A binder for this site has to cover greasy and aromatic side chains on a largely helical surface while accommodating the charged groups scattered among them. The target is a DUF1844 domain-containing protein from an Omnitrophica bacterium, possibly one domain of it, and the binder is a nanobody. Every structure and binding outcome here is computed, not measured.

Target: MDHLSGAHEDKQRNVDVNFVNYITSLGLQALIFLGETPSPISGRTEKNLDQARILIDTLVMLQAKTRGNLNEQEDSLLTASIYELQIKYTEVIKADGFLGEEER

Starting nanobody: QVQLVQSGGGLVQAGGSLRLSCAASVRLSDILLMGWYRQAPGKQRELVADIYVNGYIKYADSGKGRFTISRDNAKNTVYLQMNRLKPEDTAVYYCHAFIWGPRPEDAWGQGTQVTVSS

Here is the predicted structure of the unmutated complex.
């Protein structure tokens, strides 16, 4: 079975490169809008929590739409990315609420 | 809307212990984080501890080493075990949940008084 196309069973561990690149791009954009990574275009921190939320919700939508169609590596990457971004979002909003009120 | 119902609290001597409980109206797996805040008279509400859906825990410095947050997913309940209580721990303690839904929202419990006497 697995030896008629011997590399085929091993290739089941391969990720769809287009899917992984897309997820990674969305994750990086979310990190930029969270203020965790400088924008590669402006070279500075460009925090925008509304845009970050949109990108994180896009990943959640993709998780729902791809359920049952990802291999373990793809699923693990997407799941871990969503949780990490959601957690960082909560850390940023807590810091903004605390710090912003002190200055105003 | 998620409802949080708190129990526990009360009056305790310095050096004593209390356990606070917070039951959620939904599965804990549907809540991104739950935690505890406290507010002493005349002070701002401050974080005590958070526990995230993936098990990550964050403690504020004020209770670190004395307070332990935990959860029981079967009972949809989060606990705060407070040991070696000091008078400066006197406050109203609030359970908090942050939900990642159609829009991120906070939910708060009703509050419970903890009073630590000298």
């Amino acid at each position: 079975m697995d030896h008629l196309s011997g590399a085929h069973e091993d290739k089941q561990r391969n990720v769809d490169v287009n899917f992984v690149n897309y997820i990674t791009s969305l994750g990086l954009q979310a990190l930029i809008f969270l203020g965790e990574t400088p924008s590669p275009i402006s070279g500075r921190t460009e925090k925008n929590l509304d845009q970050a939320r949109i990108l994180i919700d896009t990943l959640v939508m993709l998780q729902a739409k791809t359920r049952g169609n990802l291999n373990e590596q793809e699923d693990s990457l997407l799941t871990a990315s969503i949780y990490e971004l959601q957690i960082k979002y909560t850390e940023v909003i807590k810091a903004d609420g605390f710090l912003g009120e002190e200055e105003r | 809307q998620v409802q949080l119902v708190q129990s526990g609290g009360g009056l305790v001597q310095a050096g004593g212990s209390l356990r606070l409980s917070c039951a959620a109206s939904v599965r804990l797996s549907d809540i991104l984080l739950m935690g505890w805040y406290r507010q002493a008279p005349g002070k701002q509400r401050e974080l005590v501890a958070d526990i995230y859906v993936n098990g990550y825990i964050k403690y504020a410095d004020s209770g670190k080493g004395r307070f332990t947050i935990s959860r029981d997913n079967a009972k949809n309940t989060v606990y705060l075990q407070m040991n070696r209580l000091k008078p400066e721990d006197t406050a109203v303690y609030y359970c908090h949940a942050f939900i990642w839904g159609p829009r991120p929202e906070d939910a708060w419990g009703q509050g419970t008084q903890v009073t630590v006497s000298s």

Numbering is sequential along each chain, without an antibody scheme. Changes are always in the binder. Each mutant is made from and compared with the reference, the best design so far.

## Mutant 1: F98P+R103S

In CDR3, binder F98 rests on target Y89, T90 and I93, while R103 grazes target R53. Introduced together, these changes are a large predicted setback for binding. No reliable complex emerges. Proline removes an aromatic face and constrains the backbone, a plausible cause, though the two changes are not separated.

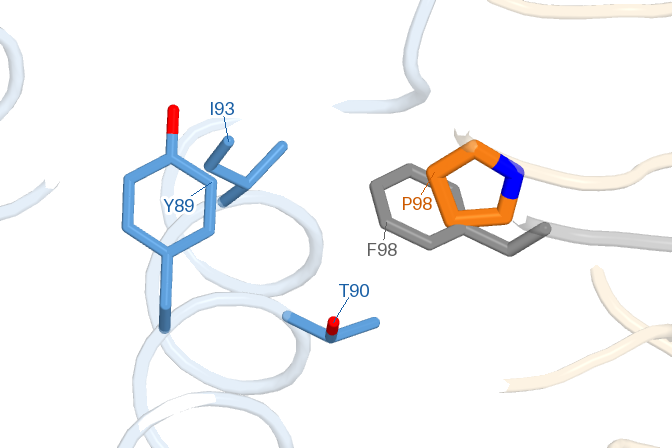
F98P near target Y89, T90 and I93, with the old side chain gray, the new one orange and target residues blue. Throughout, dashed lines are the polar contacts of just the one model drawn; the text follows the consensus of the predictions, so the two can differ.

## Mutant 2: V53I+P104L

V53 in CDR2 contacts target Y83, and P104 in CDR3 contacts target R53 and Y89. Introducing the pair raises predicted affinity, making this the reference. I53 keeps Y83, while L104 lies against Y89 and I93. Binder Y52 moves its hydrogen bond from target T90 to E91. Either larger aliphatic side chain may cover the surface better.

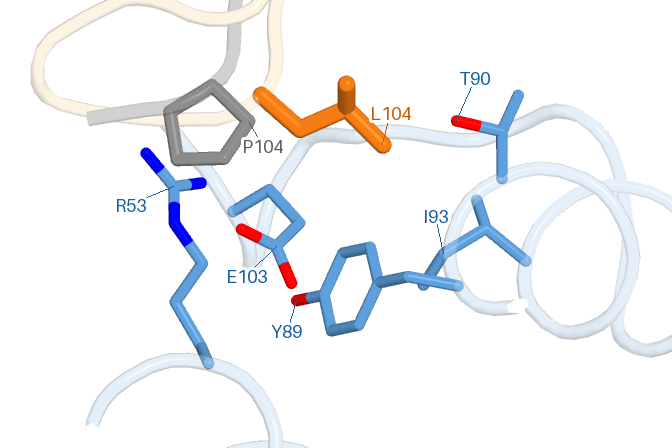
P104L beside target R53, Y89, T90, I93 and E103.

## Mutant 3: Y52R+D106Y

Y52 contacts target I87 and hydrogen-bonds to E91, while D106 brushes target F98. The pair likely leaves complex formation unaffected. R52 meets target Y83 and I87, and Y106 leans on target F98. However, the binder shifts and its D50 loses a salt bridge to target K94, so gains and losses may cancel.

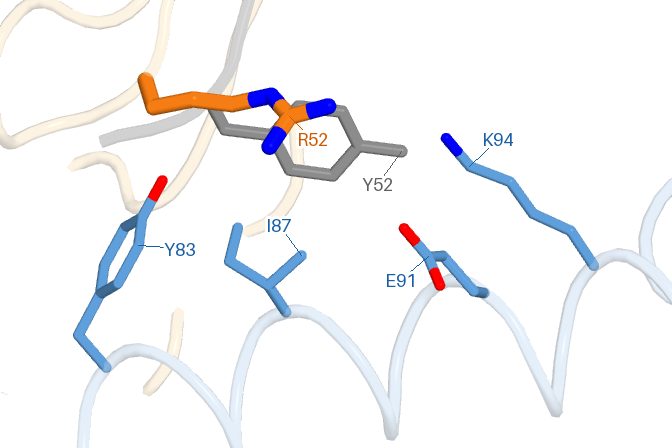
Y52R among target Y83, I87, E91 and K94.

## Mutant 4: R103G+D106Q

R103 and D106 only skim target R53 and F98, respectively. Together, the changes are predicted to be neutral for binding. Q106 reaches target L99, but several contacts elsewhere lapse. Tolerance of glycine suggests that the arginine side chain contributes little.

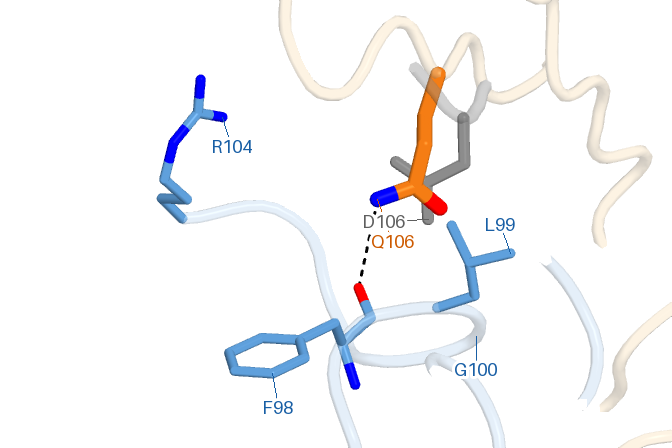
D106Q near target F98, L99, G100 and R104.

## Mutant 5: R103Q+L104W

R103 grazes target R53, and L104 covers target Y89 and I93. Introducing these changes lowers predicted affinity. Q103 finds no stable partner. W104 retains both contacts and adds target L99, but binder Y52 loses its hydrogen bond to target E91. The bulky ring may disturb the fit, although its effect is not isolated.

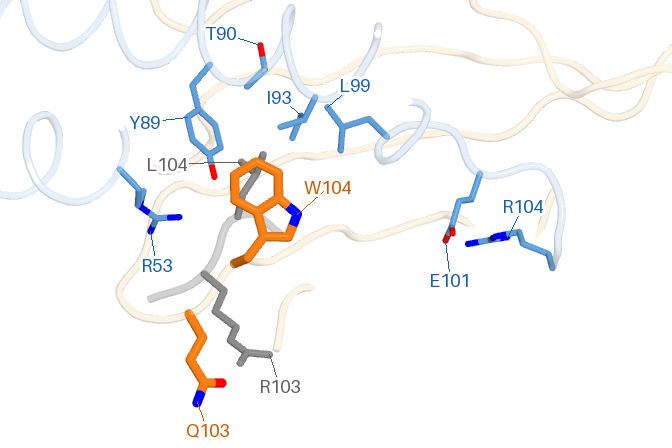
L104W+R103Q near target R53, Y89, I93 and L99.

## Mutant 6: N54R

N54 in CDR2 sits against target I87. N54R likely disfavors complex formation. Arginine lies on target Y83 instead, the binder shifts, and its Y52 no longer bonds to target E91. This position may have little room for a long side chain.

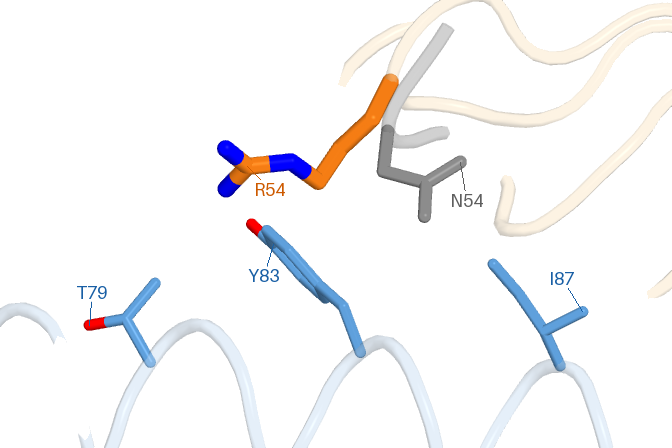
N54R beside target T79, Y83 and I87.

## Mutant 7: I53Q+L104P

I53 contacts target Y83, and L104 contacts target Y89 and I93. This pair is a predicted setback for binding. Q53 has no lasting contact, and P104 only skims target R53, Y89 and L99. Both changes give up nonpolar packing, which probably explains the loss.

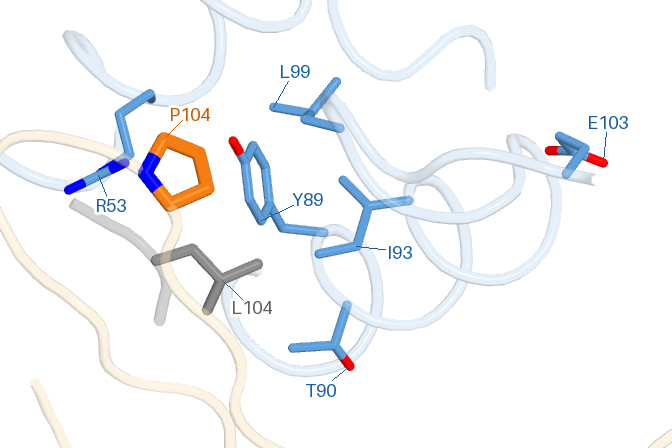
L104P near target R53, Y89, I93 and L99.

## Mutant 8: H96F+G101Y

In CDR3, H96 touches target F98, and the backbone of G101 hydrogen-bonds to target R53. Introducing the pair lowers computed affinity. F96 meets target L99, Y101 meets target V60, and the backbone of binder W100 now bonds to R53. These contacts do not explain the decline, though replacing glycine could strain the loop.

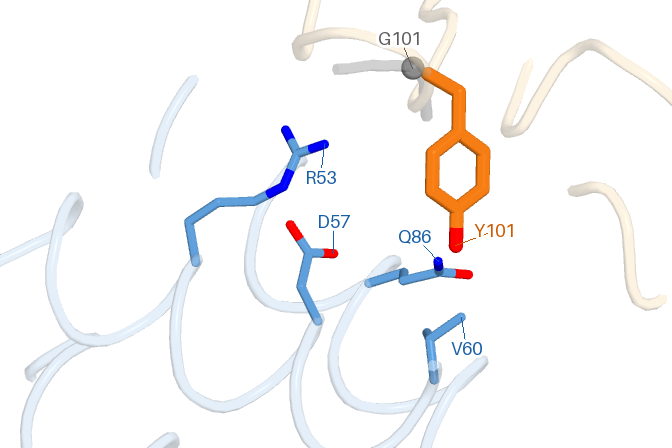
G101Y near target R53, D57, V60 and Q86.

## Mutant 9: L33W

L33 in CDR1 lightly touches target T90 and K94. L33W likely disfavors complex formation. Tryptophan engages them no better, and contacts rearrange elsewhere, with binder F98 losing target K94. Nonpolar bulk seems poorly suited to these polar neighbors.

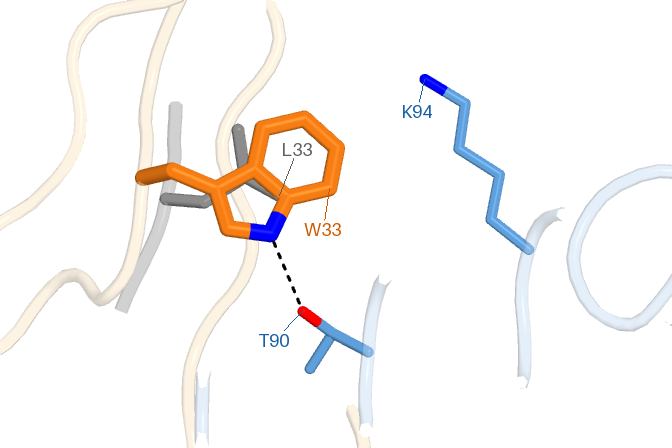
L33W beside target T90 and K94.

## Mutant 10: L32E+L33E

L32 rests on target Q86, while L33 skims target T90 and K94. Together, the glutamates are a neutral change for predicted binding. E32 hydrogen-bonds to T90 and the target I87 backbone, and E33 forms a salt bridge with K94. Binder D50 loses its own bridge to K94, so the new bonds may merely replace old ones.

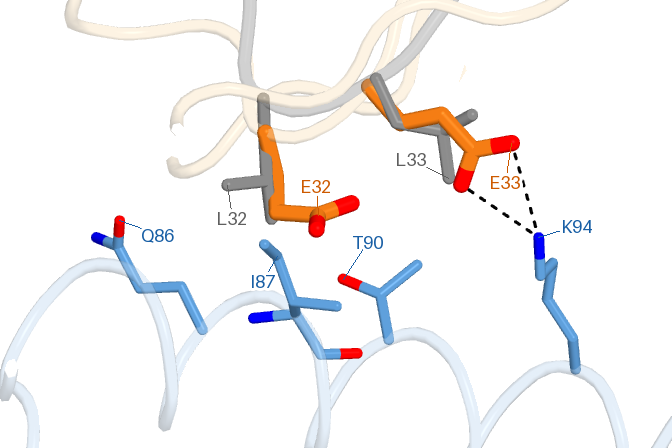
L32E+L33E near target Q86, I87, T90 and K94.

## Mutant 11: R103K+E105I

R103 brushes target R53, and E105 has no stable target partner. Introducing the pair keeps predicted affinity about level. K103 grazes target E103, and I105 also lacks a partner. Both positions appear peripheral.

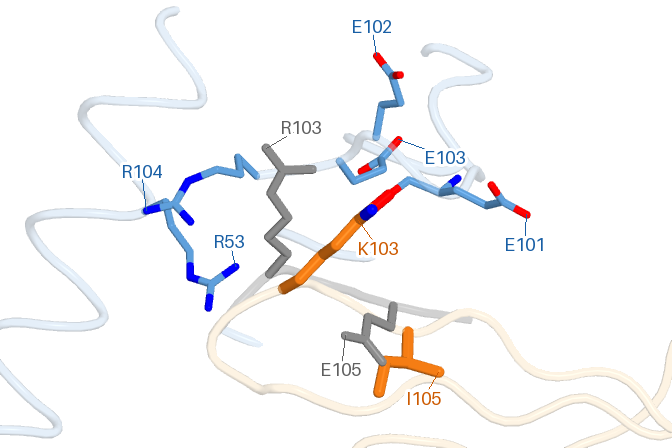
R103K+E105I near target R53, E101, E102, E103 and R104.

## Mutant 12: L33E

L33 again starts in slight contact with target T90 and K94. L33E alone likely favors complex formation, and becomes the reference. Glutamate hydrogen-bonds to T90 and pairs with K94, apparently outweighing repulsion from nearby target E91. This time the bridge from binder D50 survives. The comparison with mutant 10 suggests that L32E cancels the benefit, perhaps by crowding in another negative charge.

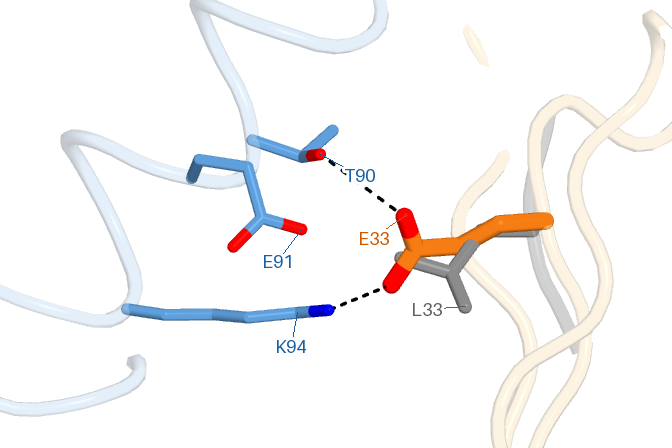
L33E among target T90, E91 and K94.

## Mutant 13: N54Q+R103G

N54 now lies against target Y83, and R103 grazes target R53. Introduced into this binder, the pair is a large predicted setback. Q54 only skims target Y83 and I87, and binder L32 and L104 both lose target T90. Since R103G is tolerated in mutant 4, suspicion falls on the longer glutamine, echoing N54R without proving the point.

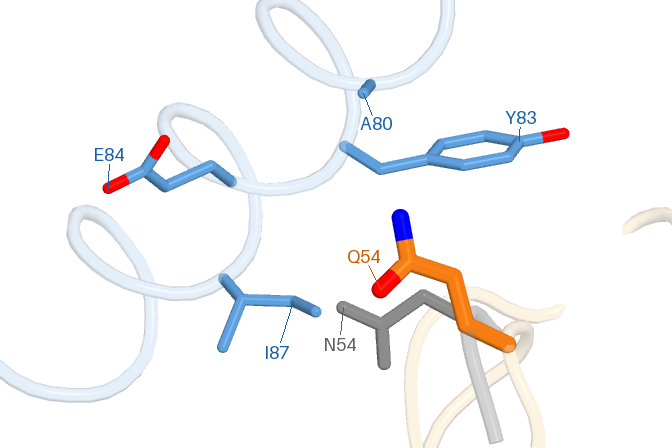
N54Q near target A80, Y83, E84 and I87.

## Mutant 14: R103E

R103 remains in marginal contact with target R53. Introducing R103E leaves predicted affinity about the same. Glutamate also just brushes R53 and forms no salt bridge. Charge reversal probably matters little because the side chain is so loosely engaged.

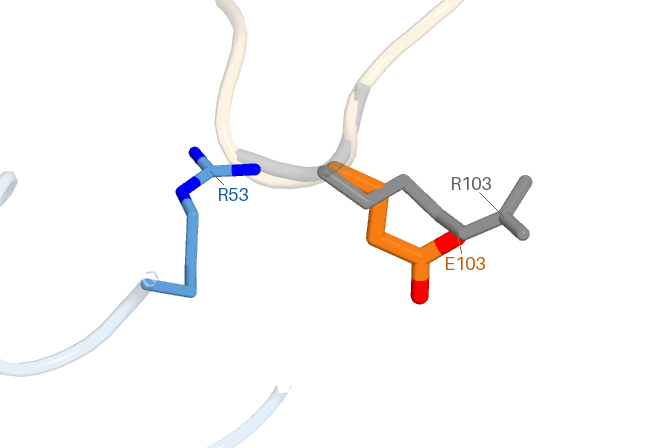
R103E beside target R53.

## Mutant 15: E105I+D106E

E105 has no lasting target contact, and D106 skims target F98. The pair likely favors complex formation, giving a new reference. I105 remains unengaged, but E106 lies against target F98 and L99 and hydrogen-bonds to the backbone of target L99 and G100. Binder Y37 also gains a hydrogen bond to target K94. Glutamate's extra methylene plausibly brings its carboxylate within reach of the loop, though D106E is never tested alone.

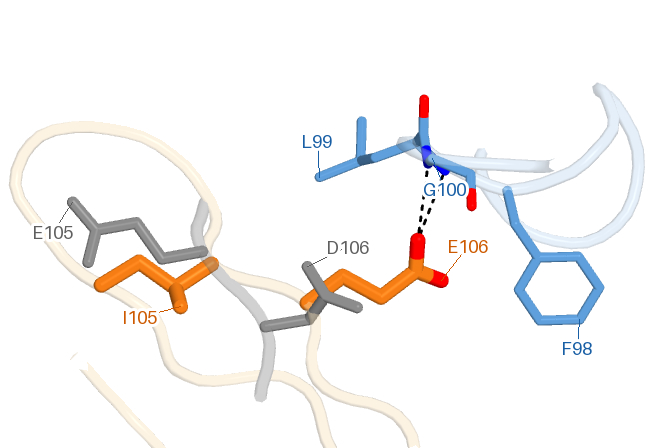
D106E+E105I near target F98, L99 and G100.

## Mutant 16: Y52H+F98N

Y52 contacts target I87, while binder F98 nestles among target T90, I93, K94 and L99. Together, the changes are a large setback for predicted binding. H52 moves to target Y83 and hydrogen-bonds to Q86, while N98 only grazes T90 and K94. The binder shifts, and its E33 loses the salt bridge to K94. As in mutant 1, losing the phenyl ring is a likely contributor.

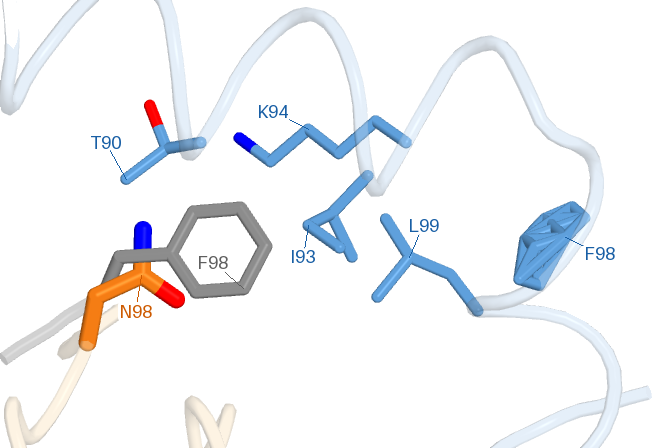
F98N among target T90, I93, K94, F98 and L99.

## Mutant 17: I53W

I53 rests on target Y83. Introducing I53W lowers predicted affinity. Tryptophan keeps Y83, but binder P102 loses its backbone hydrogen bond to target R53, and L104 loses target T90. The larger ring may unsettle distant parts of the interface.

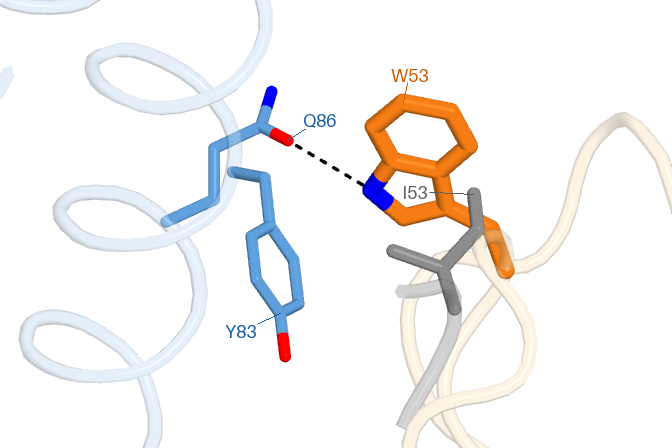
I53W beside target Y83 and Q86.

## What the target wants

The best design carries L33E+V53I+P104L+E105I+D106E. It is predicted to bind far better than the starting nanobody, with a confidently modelled interface.

Final nanobody: QVQLVQSGGGLVQAGGSLRLSCAASVRLSDILEMGWYRQAPGKQRELVADIYINGYIKYADSGKGRFTISRDNAKNTVYLQMNRLKPEDTAVYYCHAFIWGPRLIEAWGQGTQVTVSS

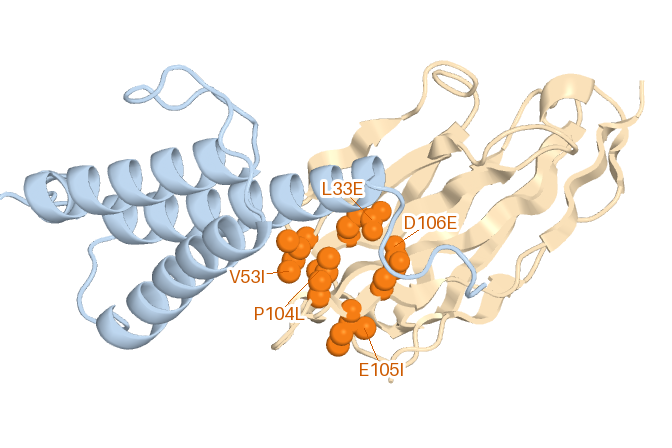
The final complex, with the target pale blue, the binder pale orange and side chains that differ from the start as orange spheres.

The predictions favor a nonpolar center, with phenylalanine at binder 98 and leucine at 104 covering the target patch around Y89, T90, I93 and L99. Binder W100, never varied, contacts target R53, I56, Q86 and Y89 and hydrogen-bonds to D57, while the backbone of binder G101 and P102 holds R53. Along target Y83 and I87, the favored binder residues are tyrosine at 52, a medium-sized aliphatic side chain at 53 and a short asparagine at 54.

Around that center, the predictions favor carboxylates with definite partners. Binder E33 and D50 pair with target K94, supported by Y37, and binder E106 reaches the backbone of the target loop. Binder positions 103 and 105 appear tolerant.

The changes to avoid, on these predictions, are tryptophan at binder 33 or 53, arginine at 54 and a second CDR1 glutamate at 32. Paired changes also caution against removing the ring at 98, glutamine at 53 or 54, tryptophan or proline at 104, and aromatic replacements at 96 and 101.